The target is a DUF4468 domain-containing protein.

Target sequence: MKKLLLFLTLSTIFVNAQSFKLSPDGIINEKDTAKNYIVLDFADKSQAELFKATRMYLQKQFNSPDNVISIVDNDQIVVNAVAKYAVSNLDYTYQDIYTFKDGKIKYQPTIKYLQTNSNYSSSKLPYRGFDGIYNDNGQLNRENLKEPLEKYLNSKLTQIKTGIQKELTDNNF

Starting minibinder: SREELKVALTALGDYAEEVQAENAKYGSSFQFDREKLMRDIDGMSAEQLAETISDILVVLRDRQLMVAKARIAQGLAPA

Computed backbone of the complex, before any changes:
């Protein structure tokens, strides 16, 4: 009966996905909790190709890219931006750092703060503190934000992987 | 009535400023824009007034929850 072979094949598909999760000290790699980044592998692509493709992808994501994208020595791209209404009707203010080597992109997201959207009031929700996702003791303070924020981060990771790969493909014209 | 809702919303706006001052003692960034509320209030329908009151009450309930959590974390009784 061939059902066992199909089952084993499906099991191997799920083994190697990298993802982010939240910890009291920031966003961490679920597979390696000592790391606050994920390394994206792009076999047979140079650092220069990856830098160019990533820059082209990022420039398409923003209305005014020069205001949010900073380039450091062609080896690094830093994005400081706001995603409006990105998580549970909150604005997501963040820094993303992309570091390039031959065949690899190191992607490091950081939450600066979330911000409420109300007609007559506002709060900035830091990662840690009184109004934070976590309190000063490292306990989860806003219990209903952890899962939605993790889903947002990992959906964005997928969009970034796909978007960079598309730019690499389009650049082979 | 619309006028009773305006009185209630005005009082709620005054209370929201008190909540802002209280939350500032915990280092909160919570801001309430009473001046904007007072500019908008005369143009609101009864339905808009009721919705605005409800929305502000939800916000203020969150502020009470955060103070209570902070007091528990410090070993104090909830507010």
């Amino acid at each position: 009966m061939k059902k066992l072979l199909l089952f084993l094949t499906l099991s191997t598909i799920f083994v190697n996905a990298q993802s982010f999760k939240l910890s009291p000290d920031g966003i961490i790699n679920e597979k390696d909790t000592a790391k606050n980044y994920i390394v994206l592998d792009f076999a047979d692509k140079s650092q220069a190709e990856l830098f160019k493709a990533t820059r082209m992808y990022l420039q398409k994501q923003f209305n005014s890219p020069d205001n949010v994208i900073s380039i450091v020595d062609n080896d690094q791209i830093v994005v400081n931006a706001v995603a409006k209404y990105a998580v549970s009707n909150l604005d997501y203010t963040y820094q993303d750092i992309y570091t390039f080597k031959d065949g690899k992109i190191k992607y490091q997201p950081t939450i600066k703060y979330l911000q409420t959207n109300s007609n007559y009031s506002s709060s900035k929700l830091p990662y840690r503190g009184f109004d934070g996702i976590y309190n000063d003791n490292g306990q989860l303070n806003r219990e209903n934000l952890k899962e939605p924020l993790e889903k947002y981060l990992n959906s964005k990771l997928t969009q970034i992987k796909t978007g960079i790969q598309k730019e690499l493909t389009d650049n082979n014209f | 009535s619309r006028e009773e809702l305006k009185v209630a919303l005005t009082a709620l706006g005054d209370y929201a400023e008190e909540v802002q001052a209280e939350n500032a003692k915990y280092g909160s960034s919570f801001q309430f824009d009473r001046e904007k509320l007072m500019r908008d209030i005369d143009g609101m329908s009864a339905e808009q007034l009721a919705e605005t009151i409800s929305d502000i009450l939800v916000v203020l309930r969150d502020r009470q929850l955060m103070v209570a959590k902070a007091r528990i974390a410090q070993g104090l009784a909830p507010a």

All structures and outcomes here are computed predictions, untested by experiment.

## Round 1: K36L + L37F

The K36L + L37F variant was predicted to bind more weakly than the starting design. The binder's K36 had hydrogen-bonded to the backbone of target N119 and leaned on target Y120. Leucine's side chain cannot form that bond, and it only grazed those residues. F37 still met Y120, but the binder's D40 and M44 lost hold of it, suggesting a disturbed pocket around the tyrosine. The starting sequence remained the working design.

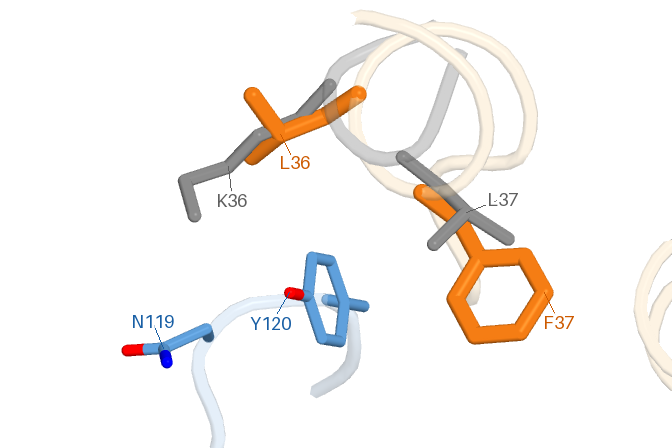
K36L + L37F beside target N119 and Y120, with old side chains in gray, new ones in orange and target residues in blue. In every panel, a dashed line is a polar contact in that particular model; the text follows the consensus of the predictions, so the two can differ.

## Round 2: Q31P + L37E + M44Y

For Q31P + L37E + M44Y, expected binding was far weaker, and the mutations were dropped. No reliable placement of the binder emerged, so any explanation is tentative. Proline lacks a backbone NH and may have disrupted Q31's backbone pairing with target S122, while L37E put a charge where leucine had covered target Y120.

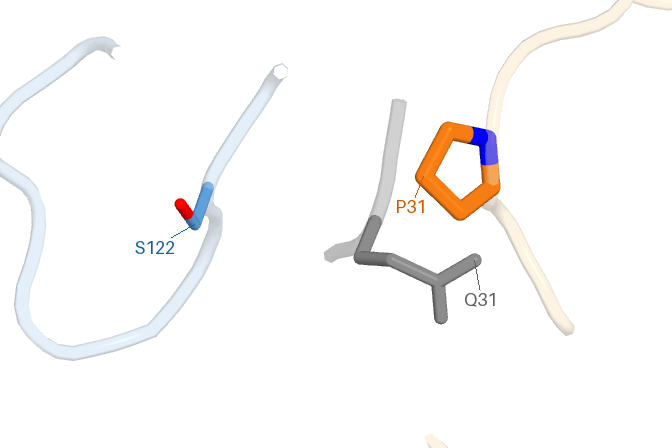
Q31P beside target S122.

## Round 3: D33R + V59L + A70E

Incorporating D33R + V59L + A70E boosted predicted affinity, and this variant became the working design. In the binder's third helix, V59 had hardly reached the target. With the binder in a shifted position, the longer L59 nestled against target T116, S123 and L125, and its backbone hydrogen-bonded to R142. Nearby, binder V58 gained contact with target L90, and binder D62 traded its salt bridge to target R142 for a place along N141 to E143.

R33 kept its loop's backbone bond to target Y120 and added packing there, whereas E70 gave up alanine's contact with target F130. Better hydrophobic filling by L59 is a plausible cause of the gain, though no mutation was tested alone.

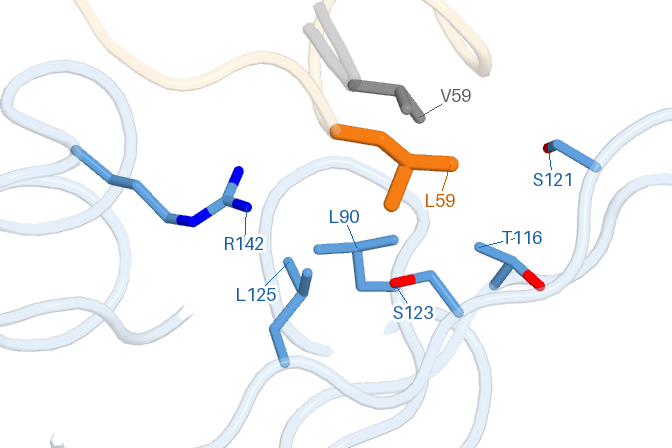
V59L among target L90, T116, S121, S123, L125 and R142, with the old binder overlaid on the new pose.

## Round 4: S29Q + D40W

Following S29Q + D40W, the modelled complex showed greatly impaired binding, so neither mutation was kept. S29 had hydrogen-bonded to the backbone of target K124, and D40 to target Y120. Their larger replacements merely rested against K124 and N119, respectively. The binder moved, pulling its L59 off target T116 and S123. Extra bulk seemed a poor trade for those polar bonds.

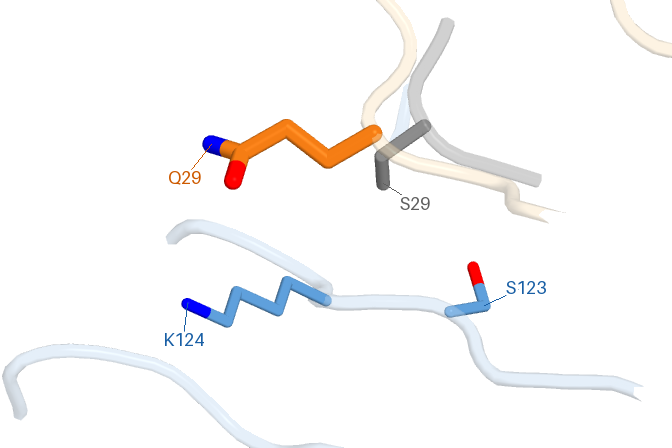
S29Q beside target S123 and K124.

## Round 5: R33D + D62N

The R33D + D62N variant was predicted to bind far more weakly than the working design and was discarded. D33 preserved the backbone bond to target Y120 but lost arginine's packing. In the fourth helix, D62 had hydrogen-bonded to the backbones of target N141 and E143, yet N62 found no lasting contact, and the binder shifted. Since asparagine closely matches aspartate in shape, the carboxylate may matter here as a hydrogen-bond acceptor.

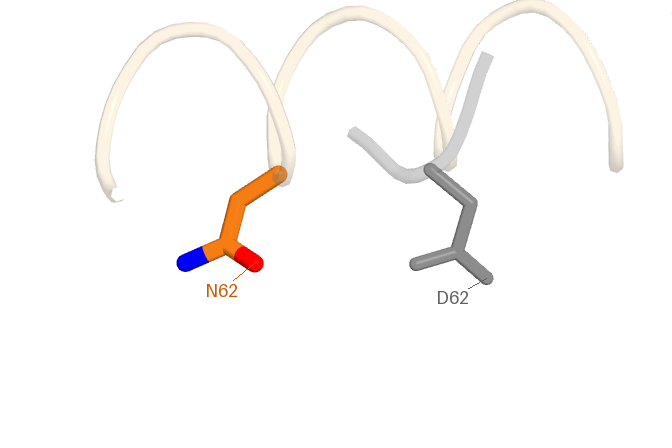
D62N, with the old binder overlaid on the new pose and no target residue near enough to draw.

## Round 6: Y26E + K36R

For Y26E + K36R, expected binding fell far below that of the working design, which stayed in place. The local contacts did little to explain this: E26 still touched target F130, and R36 stayed on target Y120 while adding a bond to the N119 backbone. However, the binder shifted, separating its N23 from target F130 and its L59 from target T116. Glutamate may also be a poorer neighbor than tyrosine for an aromatic ring.

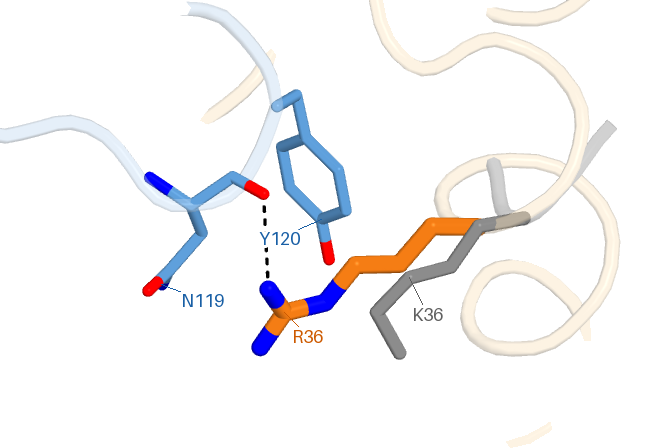
K36R beside target N119 and Y120, with the old binder overlaid on the new pose.

## Round 7: Q31I + V58D + R61T

Incorporating Q31I + V58D + R61T left predicted affinity about the same, and the working design was retained. I31 preserved the backbone pairing with target S122, which needs no polar side chain. D58 lost valine's contact with target L90. T61 gave up arginine's salt bridge to target D131, but also removed a positive charge near target R142. Either these contacts mattered little, or gains and losses cancelled.

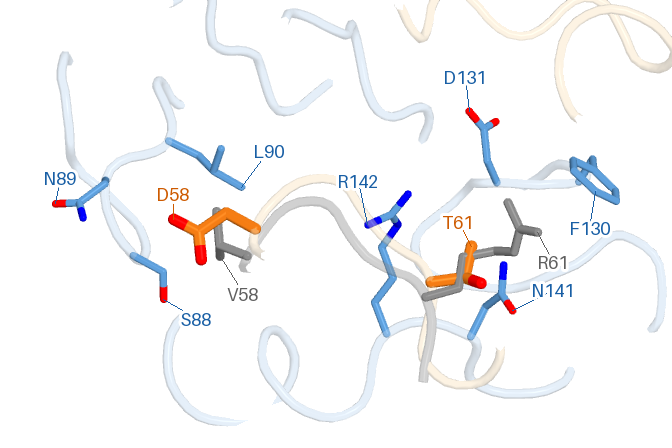
V58D + R61T among target S88, N89, L90, F130, D131, N141 and R142.

## Round 8: F32S + L59Y

Following F32S + L59Y, computed binding was severely impaired, and both mutations were rejected. The complex was too uncertain to read contacts from. Serine presumably could not replace F32's ring against target Y120, and tyrosine may have been too bulky for L59's niche by target T116, S123 and L125.

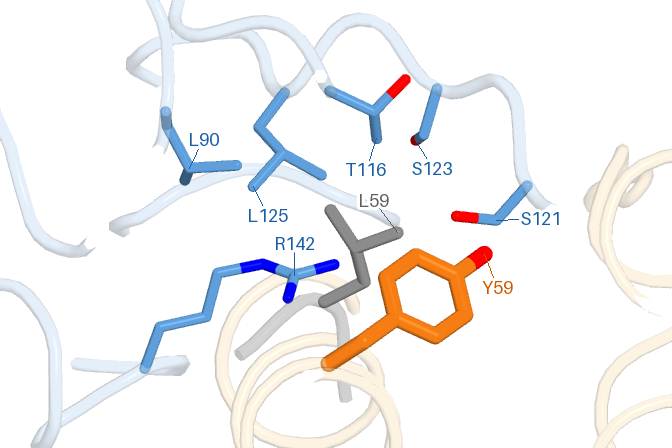
L59Y among target L90, T116, S121, S123, L125 and R142, with the variant overlaid on the earlier pose.

## Round 9: L37W + D55V + L65Q

The L37W + D55V + L65Q variant was predicted to bind much more weakly and went no further. W37 still touched target Y120, but the binder shifted and its M44 and T52 came off that ring, perhaps crowded out by tryptophan. Q65 lost leucine's contact with target N144, and binder position 55 went from marginal contact to nothing consistent.

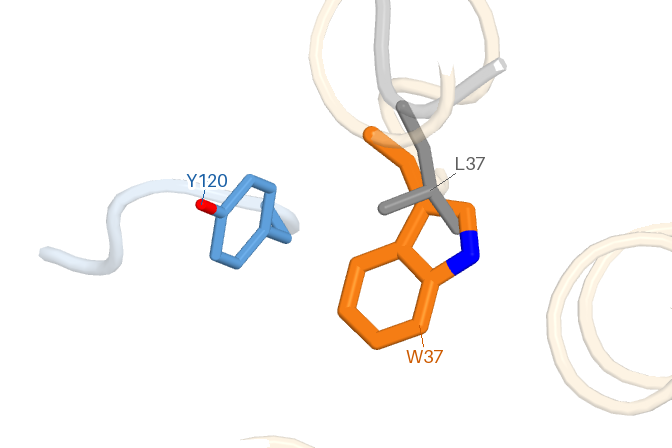
L37W beside target Y120, with the old binder overlaid on the new pose.

## Round 10: S28E + L57I + L60I

For S28E + L57I + L60I, expected binding was far weaker, so the working design stood. In the binder's loops, S28 had touched target F130 and hydrogen-bonded to D131, while L60's backbone had bonded to target R142. The binder repositioned, and none of the new residues held a stable contact. Repulsion between E28 and target D131 may have contributed.

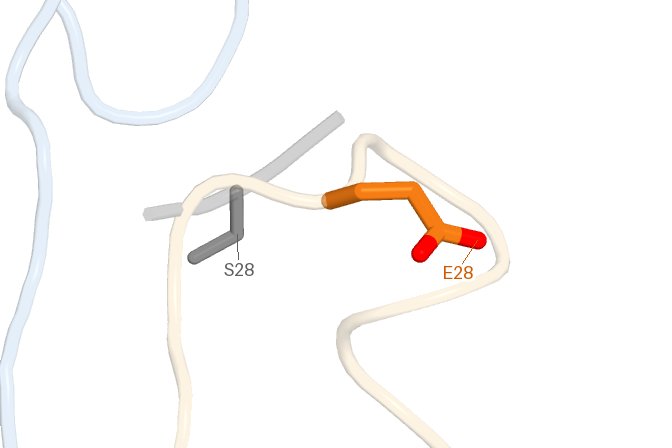
S28E, with the old binder overlaid on the new pose and no target residue near enough to draw.

## Round 11: S28D + L60P + R61N

Incorporating S28D + L60P + R61N reduced predicted affinity, and the set was dropped. P60 retained the backbone bond to target R142, and N61 replaced the salt bridge to target D131 with a hydrogen bond. D28 brought a negative charge close to that same aspartate, where serine had hydrogen-bonded. As in round 10, an acid at binder position 28 was a reasonable suspect.

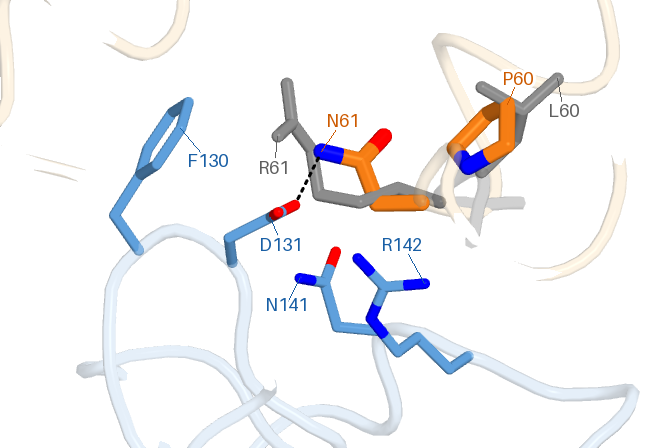
L60P + R61N near target F130, D131, N141 and R142.

## Round 12: D40I + D62L

Following D40I + D62L, the modelled complex showed impaired binding, leaving the working design unchanged. I40 lay against target Y120 without aspartate's hydrogen bond. L62 kept the backbone pairing with target N141 but lost the bond to the E143 backbone. At both sites, a hydrophobic side chain apparently did only part of aspartate's job.

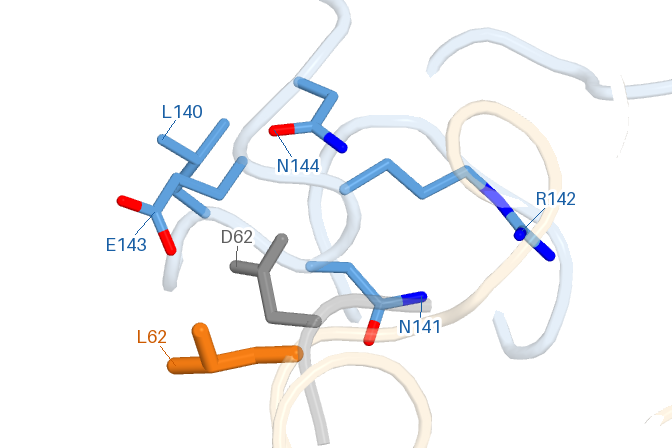
D62L beside target L140, N141, R142, E143 and N144.

## Round 13: D55N + R61N

The D55N + R61N variant was predicted to bind more strongly and became the working design. N55 settled against target S118, which aspartate had only brushed. N61 rested on target R142, where arginine had placed a like charge, and binder S29 gained hydrogen bonds to target D131. Relief of that repulsion may have helped offset the loss of R61's salt bridge. Still, R61N also appeared in the unsuccessful round 11, so it cannot take the credit alone.

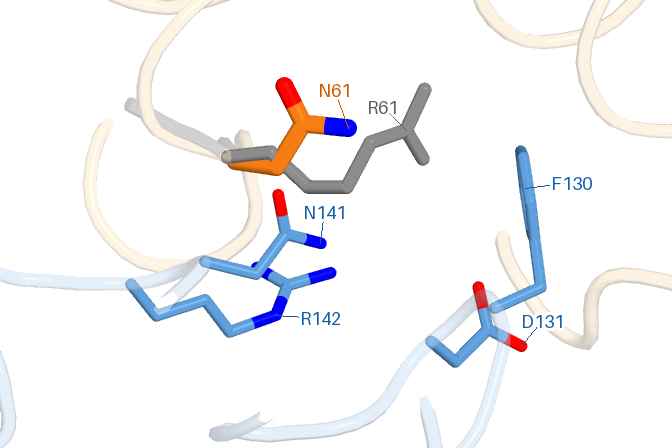
R61N near target F130, D131, N141 and R142.

## Round 14: S29N + D62N

For S29N + D62N, expected binding was far weaker than the new working design's, and the pair was discarded. N29 preserved serine's hydrogen bonds to target S123, K124 and D131. N62 again disengaged, and the binder shifted, with its N55, V58 and L59 leaving target S118, L90 and T116. This pointed toward D62N as the likelier cause.

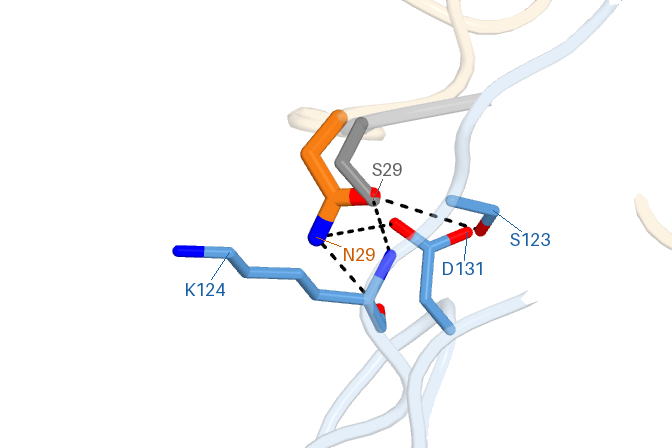
S29N beside target S123, K124 and D131.

## Round 15: R33S + M44V + D62Q

Incorporating R33S + M44V + D62Q sharply reduced predicted affinity, so none was carried forward. The shorter S33 and V44 no longer pressed against target Y120, although S33 kept its backbone bond. Q62 lost touch with target N141 to E143, and the binder moved. Once more, an amide seemed unable to stand in for D62.

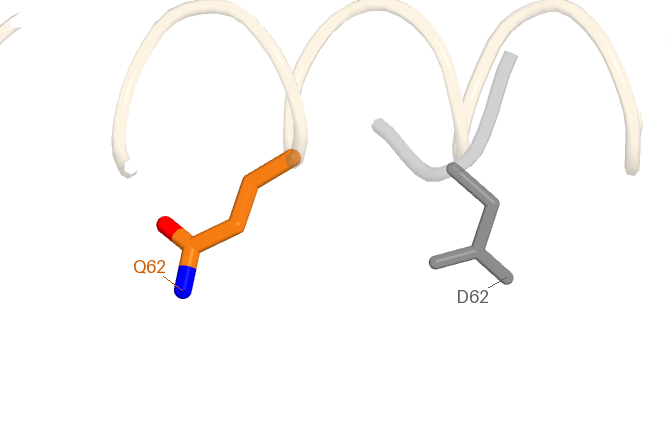
D62Q, with the old binder overlaid on the new pose and no target residue near enough to draw.

## Round 16: Q31D + I56V + V58S

Following Q31D + I56V + V58S, computed binding was impaired, and the working design was kept. D31 maintained the backbone pairing with target S122, and V56, like isoleucine, only skimmed target S121. S58 exchanged contact with target L90 for a hydrogen bond to N89. Round 7 had lost L90 without a net cost, so the explanation may lie elsewhere, perhaps in binder S28 and S29 losing contacts with target F130 and D131, respectively.

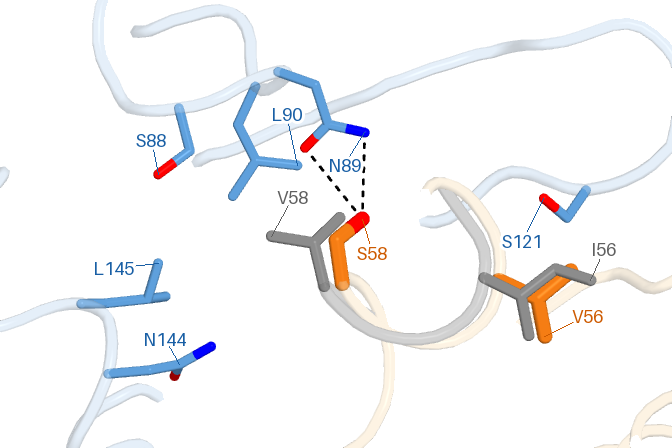
I56V + V58S among target S88, N89, L90, S121, N144 and L145.

## The final design

The best design came from round 13 and carried D33R + D55N + V59L + R61N + A70E. It was predicted to bind far better than the starting design, with a confidently modelled interface.

Final sequence: SREELKVALTALGDYAEEVQAENAKYGSSFQFRREKLMRDIDGMSAEQLAETISNILVLLNDRQLMVAKERIAQGLAPA

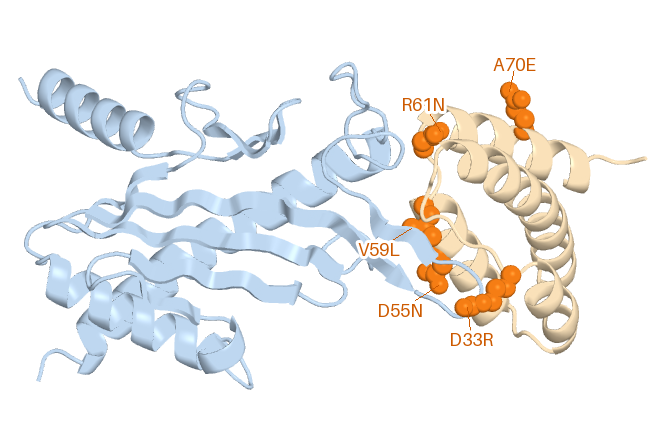
The whole final complex, with the target in pale blue, the binder in pale orange and side chains that differ from the start as orange spheres.

## What this target wants

Because mutations always came in groups, preferences at single positions are inferences. The predictions favor a snug pocket around target Y120, built from the binder's hydrophobic F32, L37 and M44, flanked by R33, K36 and T52, with D40 supplying a hydrogen bond. The binder's backbone at 31 and 33 pairs with target S122 and Y120. Binder N23 and Y26 cover target F130, while the small, neutral S28 and S29 bond to target D131.

Further along the binder, the predictions favor leucine at 59 against the target's strands, neutral asparagines at 55 and 61, and aspartate at 62 beside target N141 to E143. Every variant that replaced D62 lost predicted affinity, despite that aspartate's closeness to the negative E143.

The predictions argue against acids at binder position 28, proline at 31, aromatic bulk at 37 or 59, shorter side chains around target Y120, and replacing either D40 or D62.